Mutating a minibinder against Rpo11

The target is Rpo11, a subunit of DNA-directed RNA polymerase from Nitrososphaerota. Its site is a largely nonpolar stretch of helix surface, bordered by charged residues, strands and loops.

Target sequence: MNAEVISSEPKEISISVTETDIGVLYIIQHELLKASNVDFAGVIVKHPLTNECWMRINSSSKPLTEVKKSAESAIKMADEFKQLFSSKLG

Starting binder, a helical design of 91 residues: MRERSEEDIELEALFRKNEILQKLLALLFDKFGDRLLEILSRSSDSESDRRLFRKAIVRIAEEIDAGRLDEAIAEAKEILEEEERRRRERS

Predicted starting complex, target first:
């Protein structure tokens, strides 16, 4: 997987993500949409054959920070979900 | 530009960790889906309960596929609490 900020403005960023499952981007998108200062979070398939996807985020403040916070929140939730399964099955 | 490259590295590491955890979660849920349903069904004495728990497992899988992990976690906790409550009522 490769991730790169391809454009950055005070209230808008676009991130190119390649060689990944689009479901990862949906998870981060969902977390972004919970934030009250995020006005838009979208996942765009640029090249289905090359698996290039873009994320575009509009935020009233610091859109890259919101993306990082959302990715961290998603990690915490995936770990919580894993622990829930482990505790029930173990 | 080097500063943006370092930001790209940090961002990529976060996205990579998400990818690893999501793949692990998908494997765990797929591998243990039937086992989880079996455990939940052993604590119920009716086919309607078994159907309820099966539908919940399918819905949780759909939530995971859509990326709505918070909703999937909440529903998983809800169905496990409901199973525990029904088990206590039977005892």
């Amino acid at each position: 997987m490769n991730a790169e900020v391809i454009s950055s403005e005070p209230k808008e960023i676009s991130i190119s993500v390649t060689e990944t499952d689009i479901g990862v981007l949906y998870i981060i998108q969902h977390e972004l949409l919970k934030a009250s200062n995020v006005d838009f979070a979208g996942v765009i398939v640029k090249h289905p054959l090359t698996n290039e996807c873009w994320m575009r985020i509009n935020s009233s403040s610091k859109p890259l920070t919101e993306v990082k916070k959302s990715a961290e929140s998603a990690i915490k939730m995936a770990d919580e979900f894993k622990q829930l399964f482990s505790s029930k099955l173990g | 530009m080097r500063e943006r490259s370092e930001e790209d590295i940090e961002l990529e590491a976060l996205f990579r960790k998400n990818e690893i955890l999501q793949k692990l979660l998908a494997l765990l849920f797929d591998k243990f889906g039937d086992r989880l349903l079996e455990i939940l069904s052993r604590s119920s004495d009716s086919e309607s309960d078994r159907r309820l728990f099966r539908k919940a497992i399918v819905r949780i899988a759909e939530e995971i596929d859509a990326g709505r992990l918070d909703e999937a976690i909440a529903e998983a906790k809800e169905i496990l609490e409901e199973e525990e409550r029904r088990r206590r009522e039977r005892s």

All structures and binding changes here are a model's predictions, not measurements. Each trial mutates the parent, the best design so far. Mutations are always in the binder, and target residues are marked as such.

Trial 1 makes L21→I and L80→I. L21 rests on target I75 and A78, and L80 on target L84 and K88. The variant is expected to be a weaker binder. Both isoleucines keep those partners, but binder I60 loses target F81. Branching nearer the backbone may suit these helices less well.

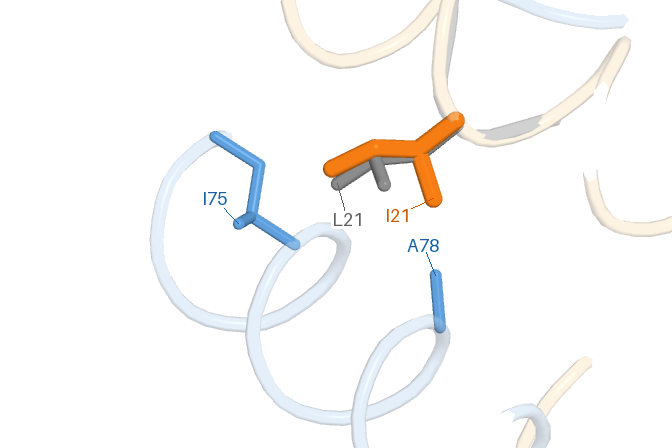
L21→I beside target I75 and A78, with the old side chain in gray, the new one in orange and target residues in blue. Each close-up shows one of several predicted models, with close polar atoms joined by dashes; the text follows the consensus of the predictions, so the two can differ.

Trial 2 combines R68→L and D70→S. R68 lies against target H30. D70 hydrogen-bonds to that histidine and forms a salt bridge with target K34, though it also sits near the like-charged target E31. A much weaker binder is expected, and the model cannot place it reliably. Losing the aspartate's polar links is a plausible cause, but R68→L may contribute.

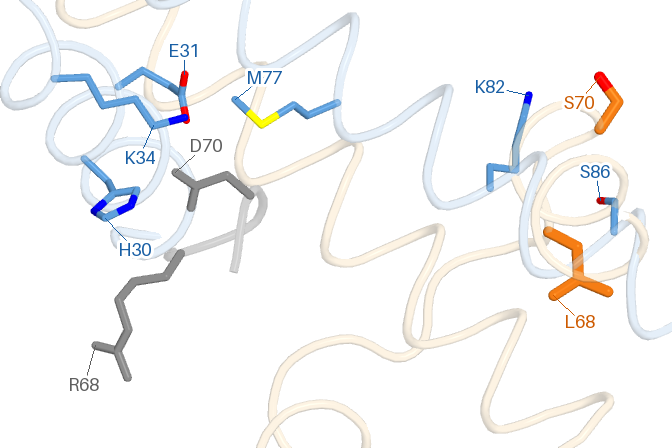
R68→L and D70→S overlaid on the parent's pose, near target H30, E31, K34 and M77.

Trial 3 is A76→M, at an alanine touching target F81. This design is expected to be a stronger binder and becomes the parent. Methionine reaches target L84 and F85 as well as F81, probably covering nonpolar surface that alanine is too short to reach.

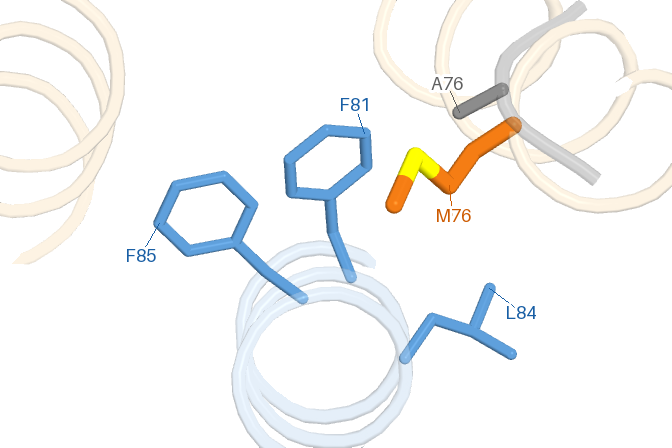
A76→M with target F81, L84 and F85.

Trial 4 tries L24→M, where the leucine has no consistent target partner. Expected binding is about the same, so the parent stays. Methionine meets target K82, an edge contact that seems to add little.

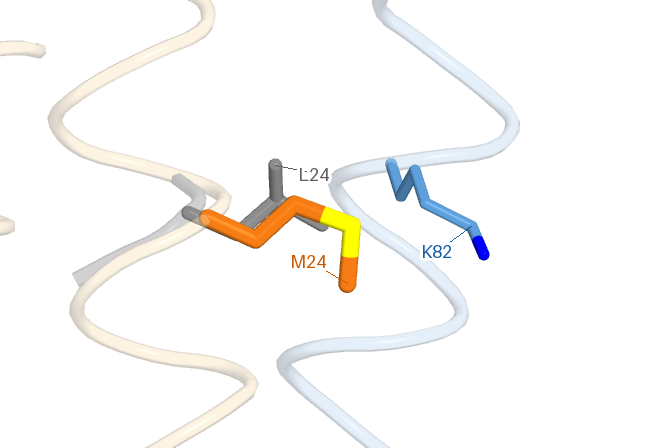
L24→M next to target K82.

Trial 5 brings together E12→R, I64→E and A72→L. E12 touches target N2 and A3 and hydrogen-bonds to the latter's backbone, while I64 and A72 both contact target F81. The result is expected to be a much weaker binder, with no dependable bound arrangement. A charge and extra bulk beside the aromatic ring could each be costly, though the three effects cannot be separated.

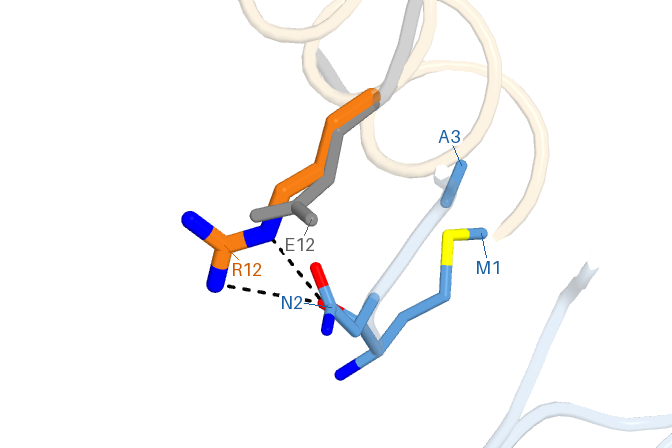
E12→R near target M1, N2 and A3.

Trial 6 pairs L69→S with K77→V. L69 sits against target M77 and A78, and K77 touches target L84 and forms a salt bridge with target E80. The pair is expected to make a much weaker binder. Serine finds no lasting partner, and valine keeps only the leucine contact. Giving up a hydrophobic patch and a charge pair together likely explains the drop.

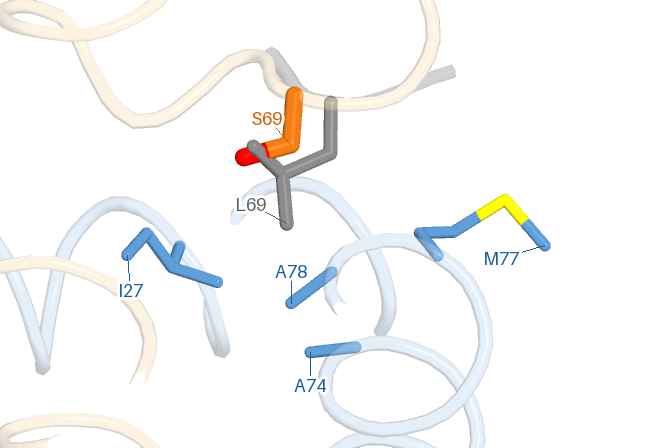
L69→S facing target I27, A74, M77 and A78.

Trial 7 makes E12→N alone, at the glutamate beside target N2 and A3. The variant is expected to be an equally good binder, and the parent is retained. Asparagine preserves both contacts and the backbone hydrogen bond, suggesting that the negative charge is dispensable.

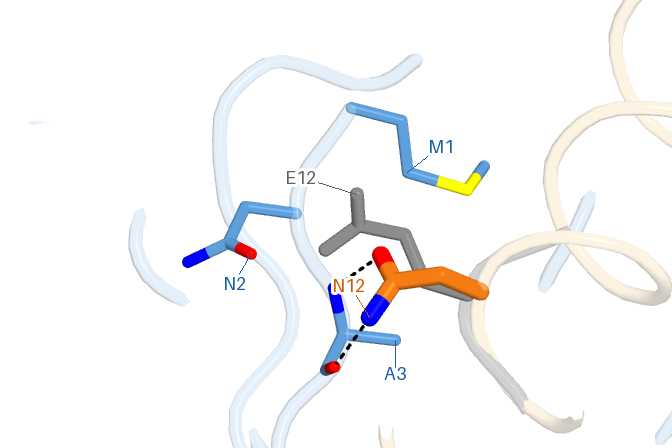
E12→N with target M1, N2 and A3.

Trial 8 introduces F15→K and N18→A. F15 nestles among target M1, V17, L25, I28, M55 and V67, and N18 hydrogen-bonds to the backbone of target A71. Little change in binding is expected, and neither mutation is kept. The binder repositions, with K15 hydrogen-bonding to the backbone of target A3, A18 touching target M1, and binder E6 forming a salt bridge with target K62. These contacts may offset the vacated pocket.

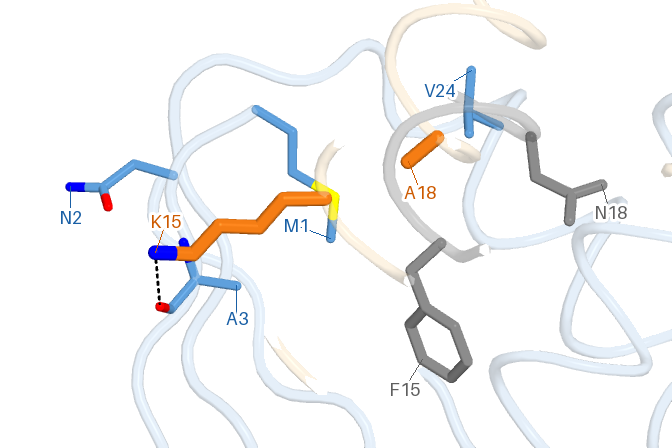
F15→K and N18→A near target M1, N2, A3 and V24, with the parent overlaid on the new pose.

Trial 9 makes R16→W, N18→S and L21→V. R16 and N18 hydrogen-bond to the backbones of target M1 and A71 respectively, and L21 touches target I75 and A78. This is expected to be a much weaker binder. Both hydrogen bonds vanish, serine only grazes the target, and valine loses target I75. Binder L14 also leaves target A71 and E72, so the first helix probably sits less snugly.

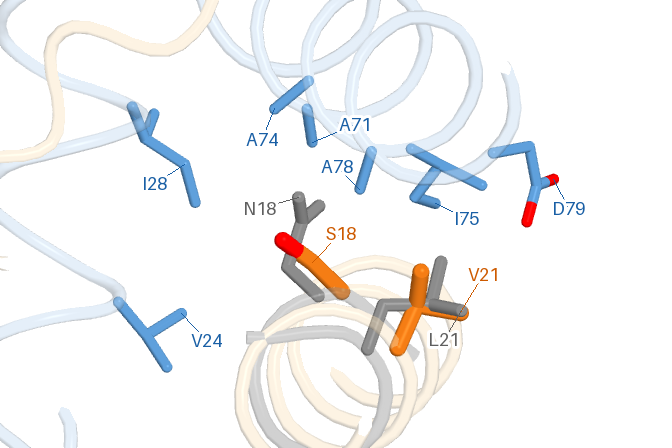
N18→S and L21→V among target V24, I28, A71, I75 and A78.

Trial 10 tests A72→M, at another alanine against target F81. A much weaker binder is the expectation. Methionine still touches the ring, but binder F29 and L36 lose target F85, and binder L25 loses target K82. The larger side chain may wedge the surfaces apart.

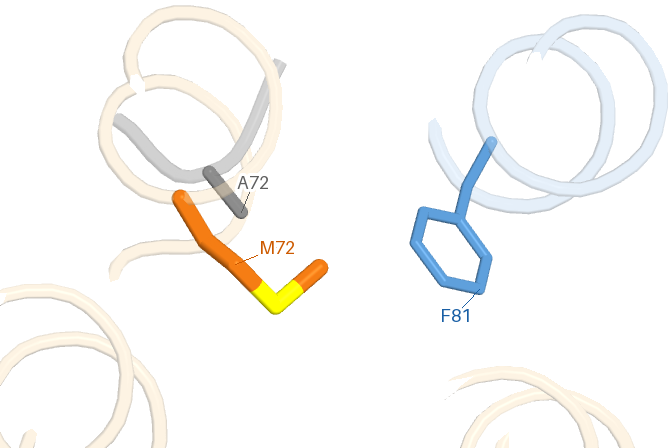
A72→M beside target F81.

Trial 11 applies K17→M, I64→Q and A72→S. K17 leans on target I75, and the other two on target F81. The design is expected to be a much weaker binder, and its placement is uncertain. Polar groups may be poor neighbors for that ring, although no single mutation can be blamed.

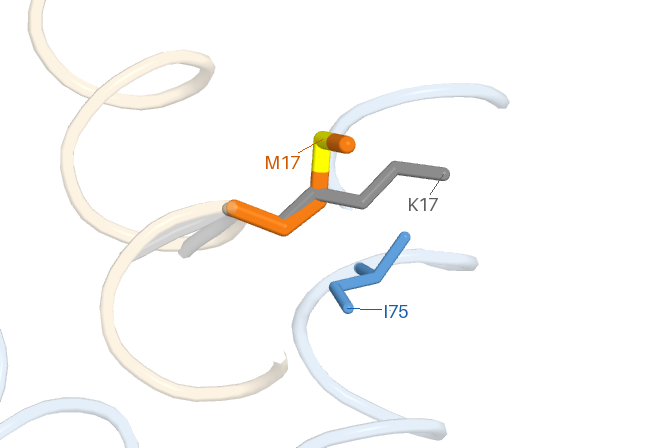
K17→M near target I75.

Trial 12 combines E12→L, at the backbone hydrogen bond to target A3, with F15→W, in the pocket around target V17, I28 and M55. Together they are expected to give a much weaker binder. Leucine adds target M1 but loses the hydrogen bond, while tryptophan keeps the pocket contacts and adds target I15. The missing bond or a crowded pocket could outweigh the additions.

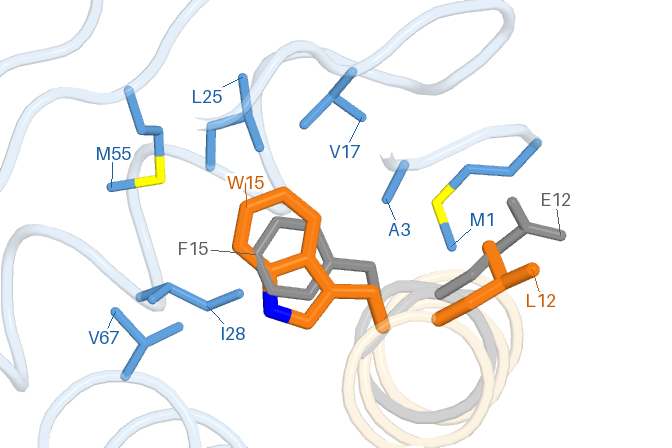
E12→L and F15→W with target M1, A3, V17, L25, I28, M55 and V67.

Trial 13 makes D8→H and L14→Q. D8 hydrogen-bonds to the backbone of target V5, and L14 lies along target K68, A71 and E72. Again the variant is expected to be a much weaker binder. Histidine touches target V5 without the bond, and glutamine loses target K68 while hydrogen-bonding to target E72. That new bond apparently cannot repay the losses.

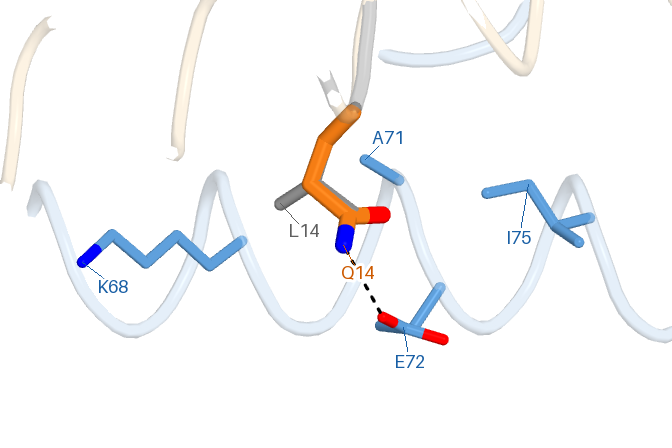
L14→Q alongside target K68, A71, E72 and I75.

Trial 14 pairs N18→M, at the hydrogen bond to the backbone of target A71, with M76→L, over target F81, L84 and F85. A stronger binder is expected, and both mutations pass into the new parent. M18 settles among target V24, I27, I28, A74 and I75, while L76 keeps its predecessor's partners. Filling that nonpolar groove is a likely benefit, though neither mutation is tested alone.

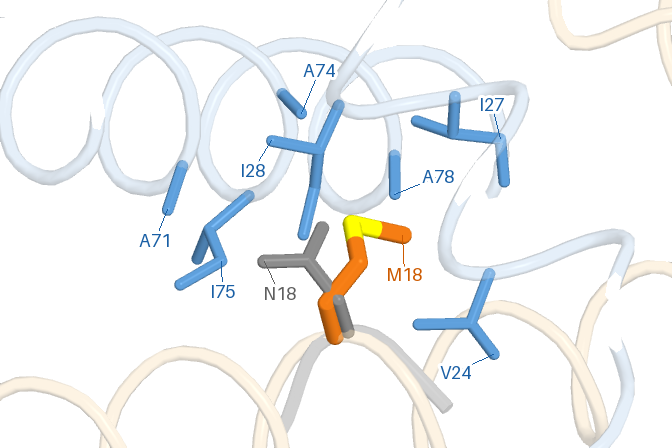
N18→M among target V24, I27, I28, A71, A74, I75 and A78.

Trial 15 tries E19→Q, I39→Y and G67→E. E19 touches target M1 and V24 and hydrogen-bonds to target T20. I39 meets target L89, and G67 skims target Y26, I27 and H30. The combination is expected to be a much weaker binder, with no trustworthy docking. The glycine's loop may have little room for a side chain, but the cause is unresolved.

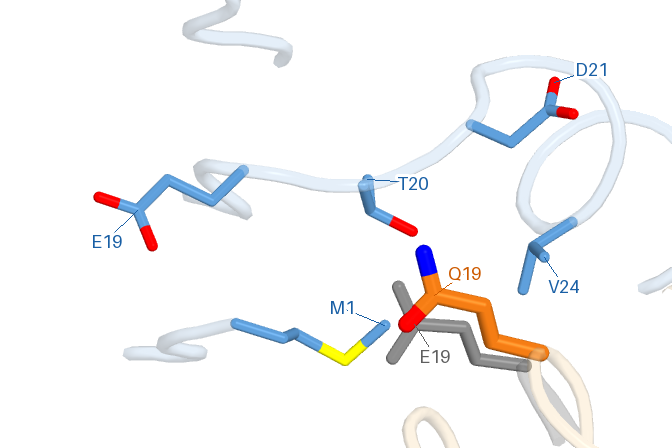
E19→Q near target M1, T20, D21 and V24.

Trial 16 makes I20→K, L28→T and I39→K. I20 has no regular partner, L28 contacts target K82 and F85, and I39 contacts target L89. The variant is expected to be a stronger binder and takes over as parent. The binder sits differently, with K20 against target I75 and T28 against target F81 and K82. K39 touches target L89 and hydrogen-bonds to its backbone. Lysine's carbon stem and polar tip may suit these edges, but the gain belongs to the set.

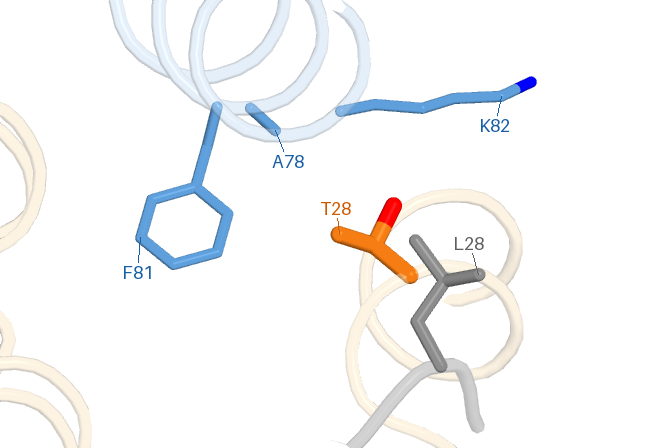
L28→T near target A78, F81 and K82, with the earlier binder overlaid on the new pose.

Trial 17 introduces Q22→V, T28→K and G67→V. Q22 touches target M1 and V24 and hydrogen-bonds to target T20. T28 meets target F81 and K82, and G67 lies lightly against target Y26, I27 and H30. A much weaker binder is expected. As the binder moves, both valines reach target I27, but the hydrogen bond goes and K28 lands near target K82. Repulsion between the lysines probably adds to the cost.

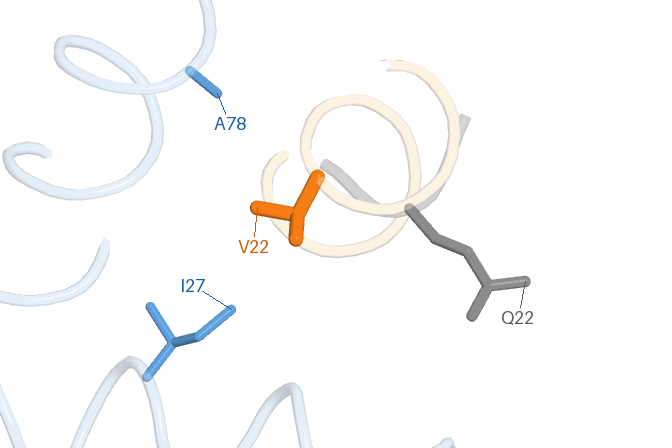
Q22→V near target I27 and A78, with the parent overlaid on the new pose.

Trial 18 makes M18→L, F29→L and F32→W. In this parent M18 contacts target M1, V17 and I28, F29 contacts target F81, and F32 brushes target F85. The outcome is expected to be a weaker binder. The binding position changes, putting L18 in the groove between target V24 and I75, L29 on target F85, and W32 on target F85 and L89. These reasonable nonpolar contacts do not clearly explain the decline.

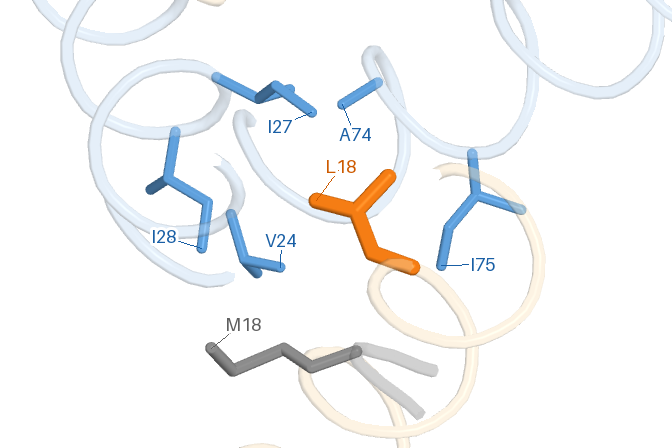
M18→L among target V24, I27, I28, A74 and I75, with the parent overlaid on the new pose.

Trial 19 pairs F32→G with G33→S. F32 has only a light contact with target F85, and G33 has no stable one. This variant is expected to be a weaker binder. Both new residues merely graze the target, and binder F29 loses target F81. Removing the ring may loosen the support around the second helix.

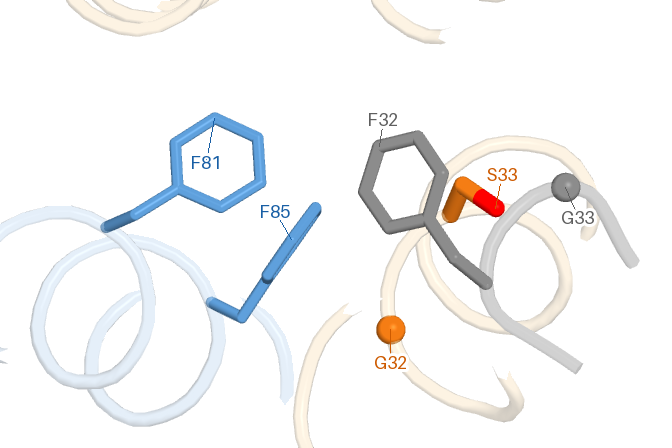
F32→G and G33→S near target F81 and F85.

The best design comes from trial 16 and carries N18→M, I20→K, L28→T, I39→K and A76→L. It is expected to be a much stronger binder than the start, and its interface is modelled with confidence.

Final binder: MRERSEEDIELEALFRKMEKLQKLLALTFDKFGDRLLEKLSRSSDSESDRRLFRKAIVRIAEEIDAGRLDEAIAELKEILEEEERRRRERS

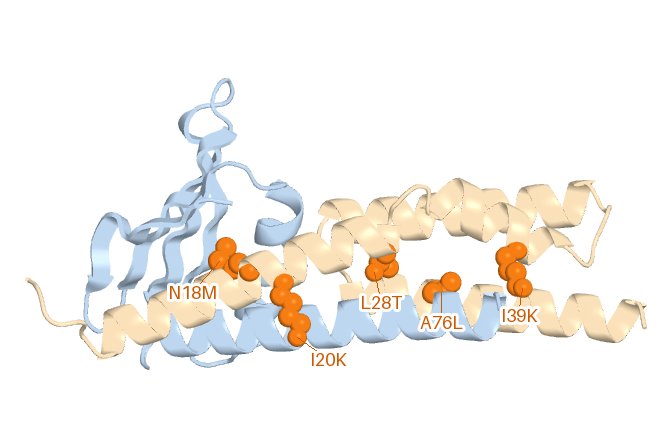
The final complex, with the target in pale blue, the binder in pale orange and side chains that differ from the start as orange spheres.

The predictions favor close nonpolar coverage of target F81, L84 and F85. Binder position 76 suits methionine or leucine, the one gain traced to a single position, while position 72 does best as alanine. Binder F29, I60, I64 and I73 complete the cover of target F81, and L69 lies over target M77 and A78. Along the first helix, the favored design has nonpolar L14, M18 and L21 facing the region around target V24, I28, V67 and I75. Binder F15 looks more negotiable, since the pose can adjust.

At the edges, the predictions favor polar partners: binder D70 for target H30 and K34, K77 for target E80, Q22 for target T20, and K39 for the backbone of target L89. They disfavor a bulky residue at binder position 72. With less certainty, because the mutations come in groups, they also disfavor polar residues at binder positions 64 and 69, replacing binder G67, and a positive charge at binder position 28 next to target K82.